# Mutating an antibody against a bacterial Cro/CI family regulator

The target is a bacterial Cro/CI family transcriptional regulator: MEVFNTTQKHLRRAIDLLGGQSALARAINSKQQNVWFWLNKSGRVPAEFVLPIEQATQGQVTRSQLRPDIYPEGQSELKASKQ

The starting binder is an antibody Fv: VH: QVQLVQSGAEVKKPGASVKVSCKAFGYTFTDHGIHWVRQAPGQGLEWVGWINPLLNLTNYAQKFQGRVTMTRDTSISTAYMELSRLRSDDTAVYYCARAEISYGGNPYLAYWGQGTMVTVSS VL: DIQMTQSPSSVSASVGDRVTIACRASQSINNYLNWYQQRPGKAPQLLIYAASSLQSGVPSRFSGSGSGTDFTLTINSLQPEDFATYYCQQSHDSPFTFGGGTKLEIK

Predicted structure:
Amino acid sequence: MEVFNTTQKHLRRAIDLLGGQSALARAINSKQQNVWFWLNKSGRVPAEFVLPIEQATQGQVTRSQLRPDIYPEGQSELKASKQ
Amino acid sequence: QVQLVQSGAEVKKPGASVKVSCKAFGYTFTDHGIHWVRQAPGQGLEWVGWINPLLNLTNYAQKFQGRVTMTRDTSISTAYMELSRLRSDDTAVYYCARAEISYGGNPYLAYWGQGTMVTVSS
Amino acid sequence: DIQMTQSPSSVSASVGDRVTIACRASQSINNYLNWYQQRPGKAPQLLIYAASSLQSGVPSRFSGSGSGTDFTLTINSLQPEDFATYYCQQSHDSPFTFGGGTKLEIK
């Protein structure tokens, strides 16, 4: 599907914040090829990399921005794990 | 319009430190990374490192690890590069540059400061 | 670190000539290659990013091509103001290394 979605915008911002696709990939223990694929082909960040990306960007790119289908708007980094 | 204005020329002795400033105008300072590139007289361009001013993240070329520190003051939109234990082969023009990211995710340096000459002489 | 090798180190050409400058990476960098022009006494200026994308305001006589390890900057119809040194830079991974430069002399 060639529809540009909000995930692609936010993933691109995460890449920018970390200084490139390779830098983001290292921060989330993935490969540059995977980050490229998510950005340019699938348009979707796999579920297992959503929270790692949020952490790598220090919350500047959030789980709700990357996967609103999994993490509805309003979730915070201080959710249930704090209780 | 985007502009990067650097501090003036410096003359230092070996063993000293130098701190070069790079003040940003015309954009939201924390939205873009700042790279530092140097050029010794008659030589090519050499990448020194970069800072993400929003996250205060840095990365330095191995050659400068332990001698370079990149910082910023977001309240005055200014990035800094400090190089310590100077030696004569650190004599160079030091440039700051604002990074852009292409759609494909690669950085490129579209906006450059005017350069700061640092001369290290005994 | 990824080493970038430029060739030739210098070239002399006449106004109106077509000039090509080569840049080779020590490993694949996909299309993450930028080209800069530096006129004497001036800061570098971006010409091309992502191997082939022309920066806004850069004359169309400049073009870039290549992917993987081998890249070319081409200047069609050389002008007197093109006297400068040209650098490639990989932006695949840090440190974002530059080539050694190619000095273009106009005759």
């Amino acid at each position: 599907m060639e529809v540009f979605n909000t995930t692609q915008k936010h993933l691109r911002r995460a890449i920018d914040l970390l200084g490139g696709q390779s830098a983001l990939a290292r921060a989330i223990n993935s490969k540059q090829q995977n980050v490229w694929f998510w950005l340019n082909k699938s348009g979707r960040v796999p579920a297992e990399f959503v929270l790692p990306i949020e952490q790598a960007t220090q919350g500047q790119v959030t789980r709700s921005q990357l996967r609103p289908d999994i993490y509805p708007e309003g979730q915070s980094e201080l959710k249930a794990s704090k209780q | 319009q985007v502009q990067l204005v650097q501090s003036g020329a410096e003359v230092k002795k070996p063993g000293a430190s130098v701190k070069v400033s790079c003040k940003a105008f015309g954009y939201t300072f924390t939205d873009h990374g700042i790279h530092w590139v140097r050029q010794a007289p008659g030589q090519g361009l050499e990448w020194v490192g970069w800072i993400n001013p929003l996250l205060n993240l840095t990365n330095y070329a191995q050659k400068f690890q332990g001698r370079v520190t990149m910082t910023r003051d977001t309240s005055i939109s200014t990035a800094y590069m400090e190089l310590s234990r100077l030696r004569s082969d650190d004599t160079a023009v030091y440039y700051c540059a604002r990074a852009e990211i292409s759609y494909g995710g690669n950085p490129y340096l579209a906006y450059w400061g005017q350069g700061t000459m640092v001369t290290v002489s005994s | 670190d990824i080493q970038m090798t430029q060739s030739p180190s210098s070239v002399s050409a006449s106004v109106g000539d077509r000039v090509t400058i080569a840049c080779r990476a020590s490993q694949s960098i996909n299309n993450y290659l930028n080209w800069y022009q530096q006129r004497p006494g001036k800061a570098p200026q971006l010409l091309i990013y992502a191997a082939s994308s022309l920066q806004s305001g850069v004359p169309s006589r400049f073009s870039g091509s290549g992917s993987g390890t081998d890249f070319t900057l081409t200047i069609n119809s050389l002008q007197p103001e093109d006297f400068a040194t040209y650098y490639c830079q990989q932006s695949h991974d840090s440190p974002f290394t530059f080539g050694g430069g190619t000095k273009l002399e106009i005759k």

The site is mostly helical. It includes charged R12, D16 and R26, polar Q21, S22, Q32 and N40, and hydrophobic I15, L17 and L18, which lead into a loop at G19 and G20.

Binder residues are labelled VH or VL and numbered sequentially along each chain; unlabelled residues belong to the target. Nothing here is measured in a lab: every structure and effect is computed.

## Trial 1

Q: What does VH Y103L/P107I, in CDR-H3, do to the starting design?

A: Predicted affinity is much higher. The start has no reliable placement on the target, but now VH L103 lies against R12 and hydrogen-bonds to it through the backbone, while VH I107 grazes G20. A slimmer side chain and the removal of a rigid proline may help the loop settle, though their effects cannot be separated. This becomes the running best.

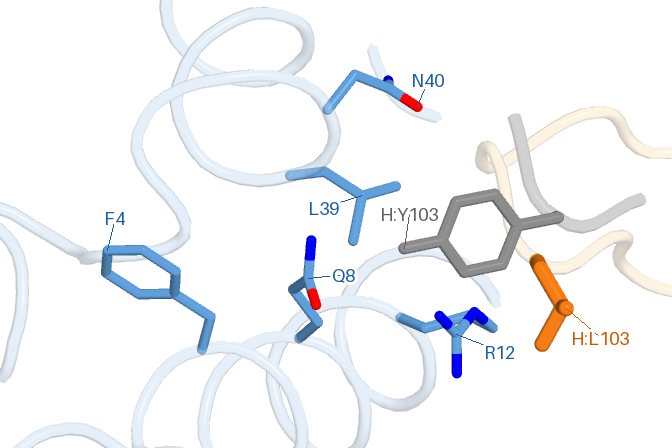
VH Y103L near R12, L39 and N40, with the old side chain gray, the new one orange and target residues blue. These views use one predicted model apiece and draw its polar contacts as dashes; a bond that most other predictions lack is treated as absent in the text.

## Trial 2

Q: How does VH I101V in CDR-H3 fare with VL N30R in CDR-L1?

A: Predicted affinity is lower. Valine, one carbon shorter, keeps isoleucine's contacts with R12 and D16 but loses I15. VL R30 rests against W36, giving up asparagine's hydrogen bond to Q32. Elsewhere, VH G105 gains a bond to Q21 and VH N52 loses one to L17. The losses apparently outweigh the gains, and neither mutation is kept.

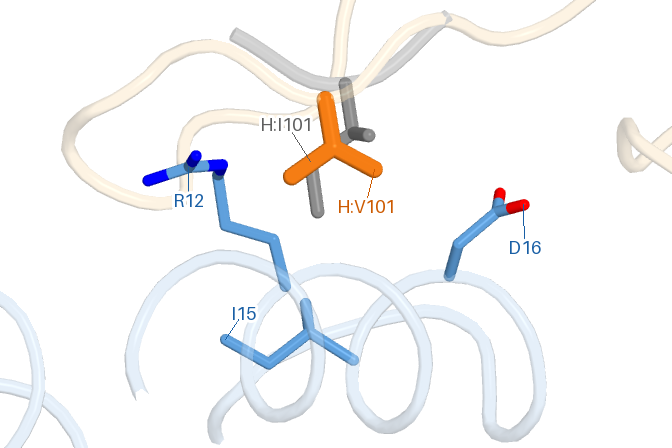
VH I101V beside R12, I15 and D16.

## Trial 3

Q: What about VH G105S in CDR-H3 with VL S94G in CDR-L3?

A: This is expected to be a much weaker binder. Beforehand, VH G105 lightly contacts I15, Q21 and L39, and VL S94 just reaches R26; afterwards, the complex cannot be modelled reliably. CDR-H3 may need glycine's small size or backbone freedom here.

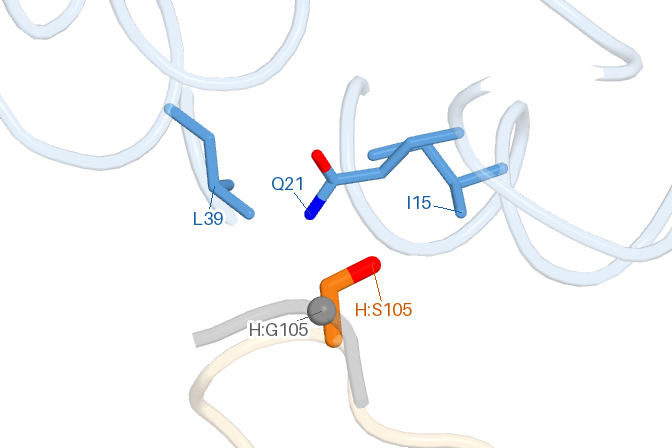
VH G105S with I15, Q21 and L39.

## Trial 4

Q: What happens with VL N30S/D93K, spanning CDR-L1 and CDR-L3?

A: Predicted affinity is far lower. In the running best, VL N30 hydrogen-bonds to Q32, while VL D93 sits against S22 and forms a salt bridge with R26. The variant's placement is uncertain, but a positive lysine would plausibly repel that arginine.

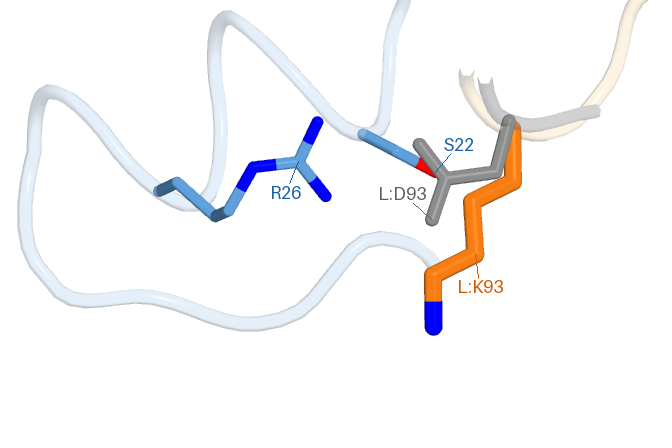
VL D93K near S22 and R26, with the variant laid onto the earlier design's pose.

## Trial 5

Q: How does CDR-H2 respond to VH W50T/L55N?

A: The result is expected to be a far weaker binder. VH W50 covers L17, L18 and G19, whereas threonine makes no consistent contact. VH L55 nestles against L17, T57 and Q58, which asparagine only skims. Small polar groups probably bury this hydrophobic patch poorly, even though VH L54 picks up contact with L17.

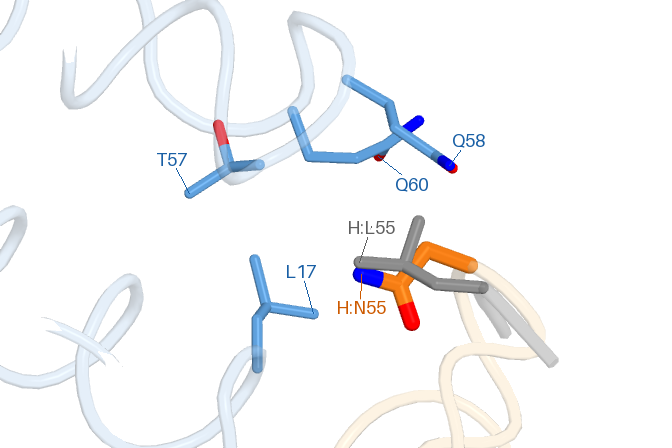
VH L55N among L17, T57, Q58 and Q60.

## Trial 6

Q: What comes of VH I101F/I107P, both in CDR-H3?

A: Predicted affinity is sharply lower. VH F101 keeps D16 but loses R12 and I15, and the restored proline brushes G19 instead of G20. Between them, VH L103 moves its packing from R12 to F4, and VH G104 loses its backbone bond to N40. Either the bulky ring or the stiff proline could be distorting the loop.

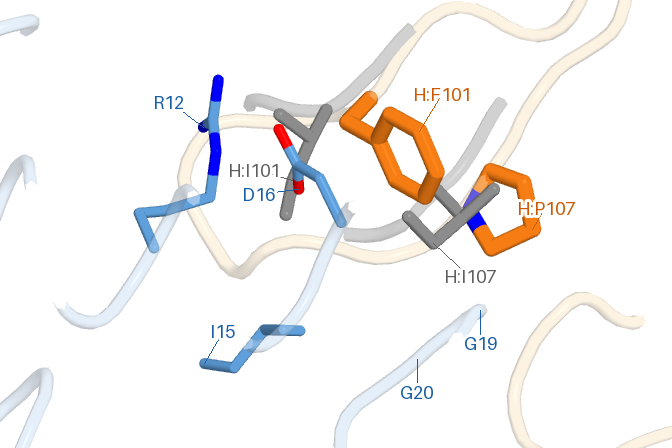
VH I101F/I107P with R12, I15, D16, G19 and G20.

## Trial 7

Q: And VH S102M in CDR-H3 with VL Y32D in CDR-L1?

A: A much weaker binder is expected. The backbone hydrogen bond between VH S102 and R12 dwindles to a faint contact, and neighbouring VH L103 loses its hold on R12 too. VL Y32 leans on Q21 and hydrogen-bonds to it, while aspartate finds no lasting partner. Both disruptions may contribute.

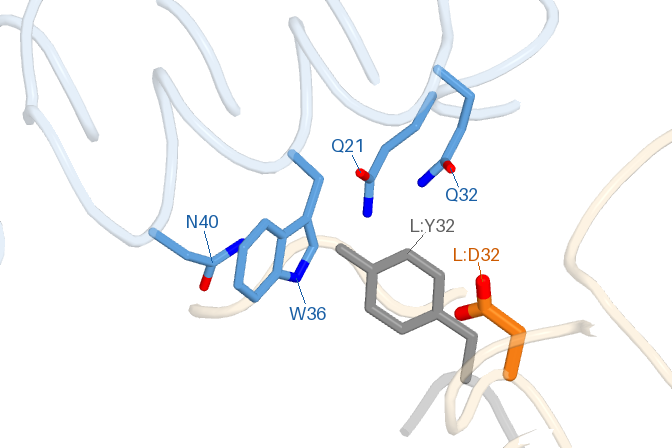
VL Y32D near Q21, Q32, W36 and N40.

## Trial 8

Q: What follows from VH N52R in CDR-H2 plus VL N30S?

A: Predicted affinity is much lower. Both asparagines make hydrogen bonds, VH N52 to the L17 backbone and VL N30 to Q32. Arginine may be too long to fit beside L17, but the variant yields no dependable structure to check this against.

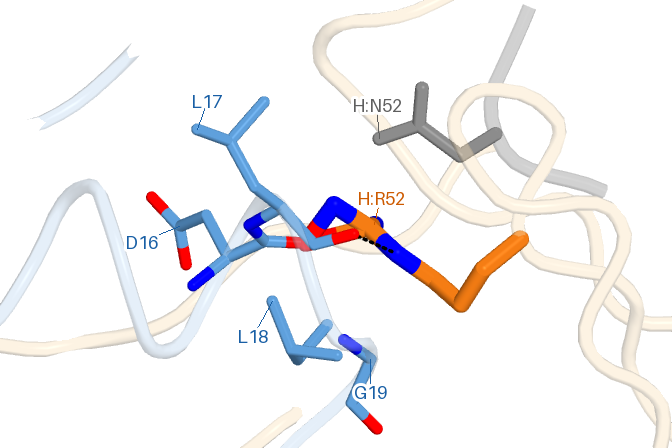
VH N52R beside D16, L17, L18 and G19.

## Trial 9

Q: What does VH I101D/S102E do?

A: It leaves predicted affinity far lower. The original pair contacts R12, I15 and D16; the acidic version has no clear binding position. Acids might seem to suit R12, but D16 is negative too, and aspartate is probably a poor partner for hydrophobic I15.

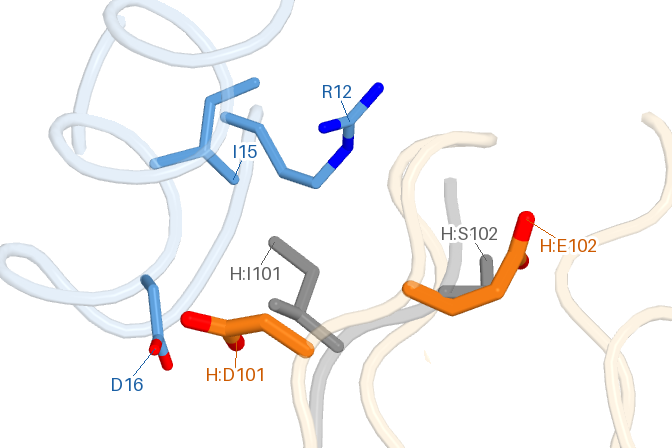
VH I101D/S102E near R12, I15 and D16, overlaid on the earlier design's pose.

## Trial 10

Q: How does VH D31Y/S102W, in CDR-H1 and CDR-H3, compare?

A: It is expected to be a much weaker binder. VH Y31 only grazes D16, as the aspartate does. VH W102 loses serine's backbone bond to R12, and VH L103 no longer lies against that arginine. The resemblance to trial 7 suggests that bulk at VH 102 unsettles the loop.

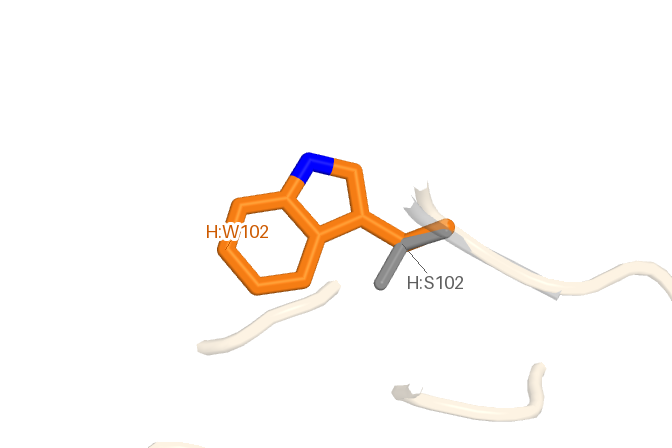
VH S102W, with no target residue close enough to draw.

## Trial 11

Q: What is the effect of VH I101Y with VL Y32M?

A: Predicted affinity is far lower. The pair replaces the isoleucine lying across R12, I15 and D16 and the tyrosine bonded to Q21. The new contacts are too uncertain to read, though a ring at VH 101 may fit badly, as suspected in trial 6.

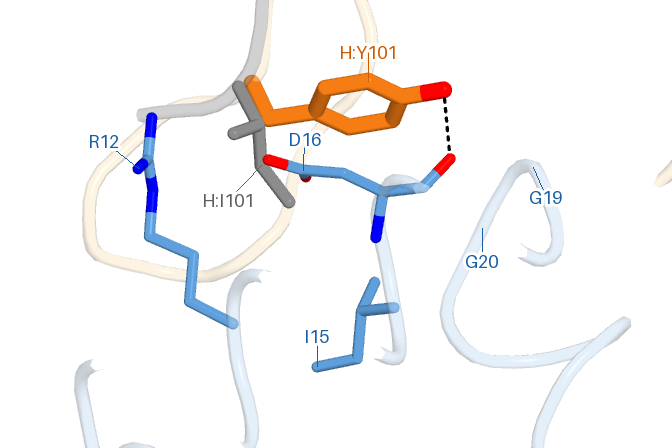
VH I101Y with R12, I15, D16, G19 and G20.

## Trial 12

Q: Where does VH G105T with VL Y32S land?

A: Its predicted affinity is much lower than that of the running best, still the trial 1 design. No trustworthy complex emerges. Threonine may crowd I15, Q21 and L39 where glycine just fits, and serine is probably too short to replace tyrosine's bond to Q21.

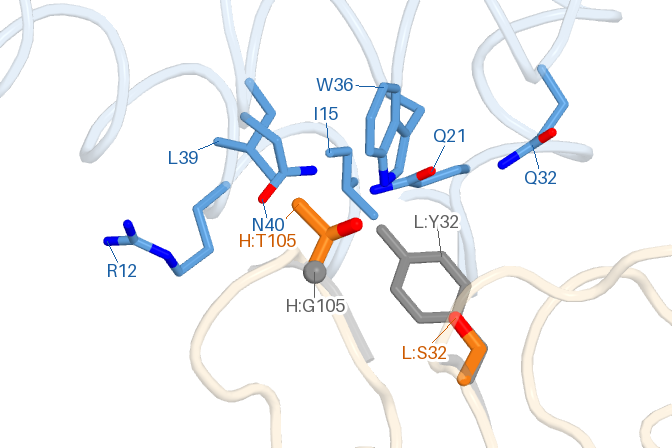
VH G105T and VL Y32S near I15, Q21, Q32 and L39, placed on the earlier design's pose.

## Trial 13

Q: What happens with VL Y32N/S94E?

A: This is expected to be a stronger binder. Where serine hardly reaches R26, the longer, negative VL E94 forms a salt bridge, joining VL D93. VL N32 gives up tyrosine's bond and only brushes Q21 and Q32, and VL H92 loses a hydrogen bond to Q32. However, VH G105 gains a backbone bond to Q21, and VH I107 settles onto G20. The salt bridge is a plausible cause, but neither mutation is tested alone. Both enter the running best.

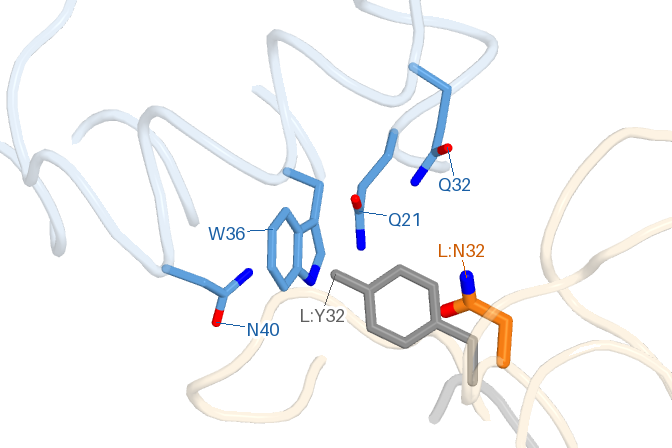
VL Y32N near Q21, Q32, W36 and N40.

## Trial 14

Q: On that background, what about VH I101M with VL N32H?

A: Predicted affinity is much lower, and the binder shifts on the target. VH 101 leaves R12, I15 and D16 for P68 and D69, while VL 32 leaves Q21 and Q32 to hydrogen-bond with T6. Backbone bonds from VH L103 to R12 and VH G105 to Q21 vanish. The new contacts seem a poor substitute for the original site.

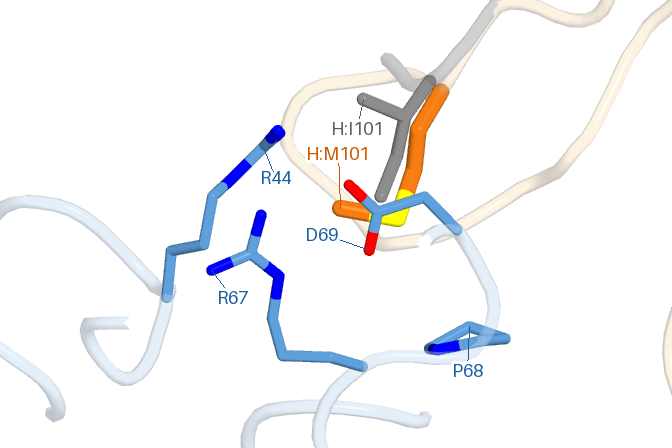
VH I101M near R44, R67, P68 and D69, with the old binder laid onto the new pose.

## Trial 15

Q: How does VH N52I fare with VL H92L in CDR-L3?

A: Predicted affinity is about unchanged. VH I52 loses the hydrogen bond to L17 but sits against L17 and G19. VL L92 retains histidine's contact with Q32 and its backbone bond to S22. Elsewhere, VH L54 gains contact with L17, and VL N30 loses its bond to Q32. Hydrophobic packing may offset the lost bonds. The running best stays as it is.

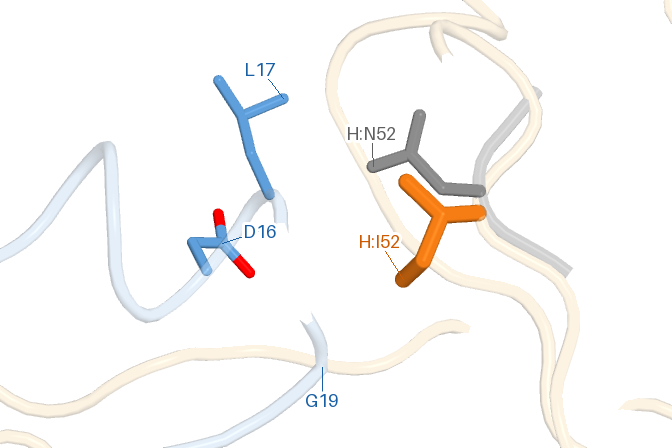
VH N52I beside D16, L17 and G19.

## Trial 16

Q: What does VL N30K/D93Y do?

A: A far weaker binder is expected. The mutations replace the asparagine bonded to Q32 and the aspartate paired with R26, and the binding position becomes uncertain. VL E94 is still present, but that acid apparently cannot compensate for both changes.

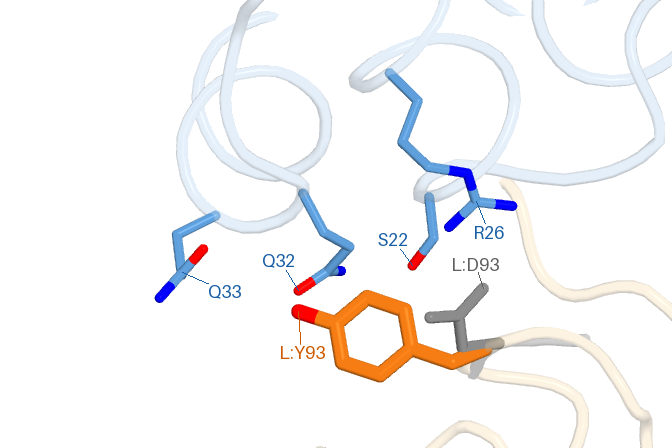
VL D93Y near S22, R26, Q32 and Q33, superimposed on the earlier design's pose.

## The overall best

The trial 13 design ranks highest, with predicted affinity far above the start. It carries VH Y103L/P107I and VL Y32N/S94E, and its interface is modelled with confidence.

Its sequence is: VH: QVQLVQSGAEVKKPGASVKVSCKAFGYTFTDHGIHWVRQAPGQGLEWVGWINPLLNLTNYAQKFQGRVTMTRDTSISTAYMELSRLRSDDTAVYYCARAEISLGGNIYLAYWGQGTMVTVSS VL: DIQMTQSPSSVSASVGDRVTIACRASQSINNNLNWYQQRPGKAPQLLIYAASSLQSGVPSRFSGSGSGTDFTLTINSLQPEDFATYYCQQSHDEPFTFGGGTKLEIK

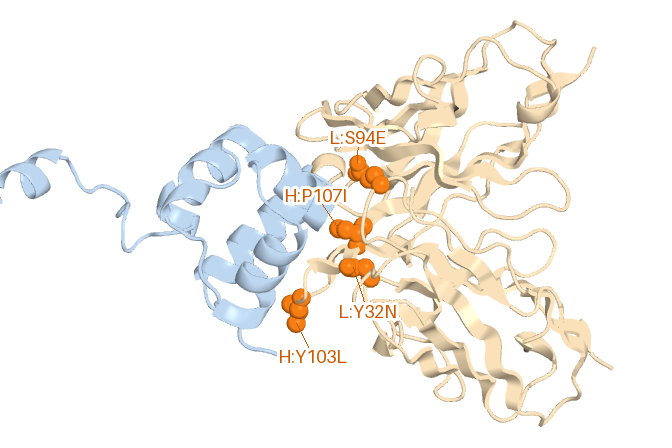
The whole final complex, with the target pale blue, the binder pale orange and side chains that differ from the start as orange spheres.

## What this target wants

Every trial changes two residues, so preferences at single positions are inferences.

In CDR-H3, the predictions favor branched hydrophobic side chains: VH I101 across R12, I15 and D16, VH L103 on R12, and VH I107 over G19 and G20. Between them belong small residues, namely serine at VH 102 and glycines at VH 104 and 105, which make backbone bonds to N40 and Q21.

In CDR-H2, they favor hydrophobic cover, with VH W50 over L18 and G19, VH L54 at Q60, and VH L55 against L17, T57 and Q58. VH 52 appears to accept asparagine or isoleucine.

In VL, they favor acids at 93 and 94 facing R26, and asparagine at 30 facing Q32. VL 92 tolerates histidine or leucine. Asparagine at VL 32 fares well alongside VL E94, although its light contacts do not explain why.

The predictions argue against replacing VH I101, enlarging VH 102 or 105, returning proline to VH 107, putting arginine at VH 52, making VH 50 and 55 polar, or removing the negative charge at VL 93.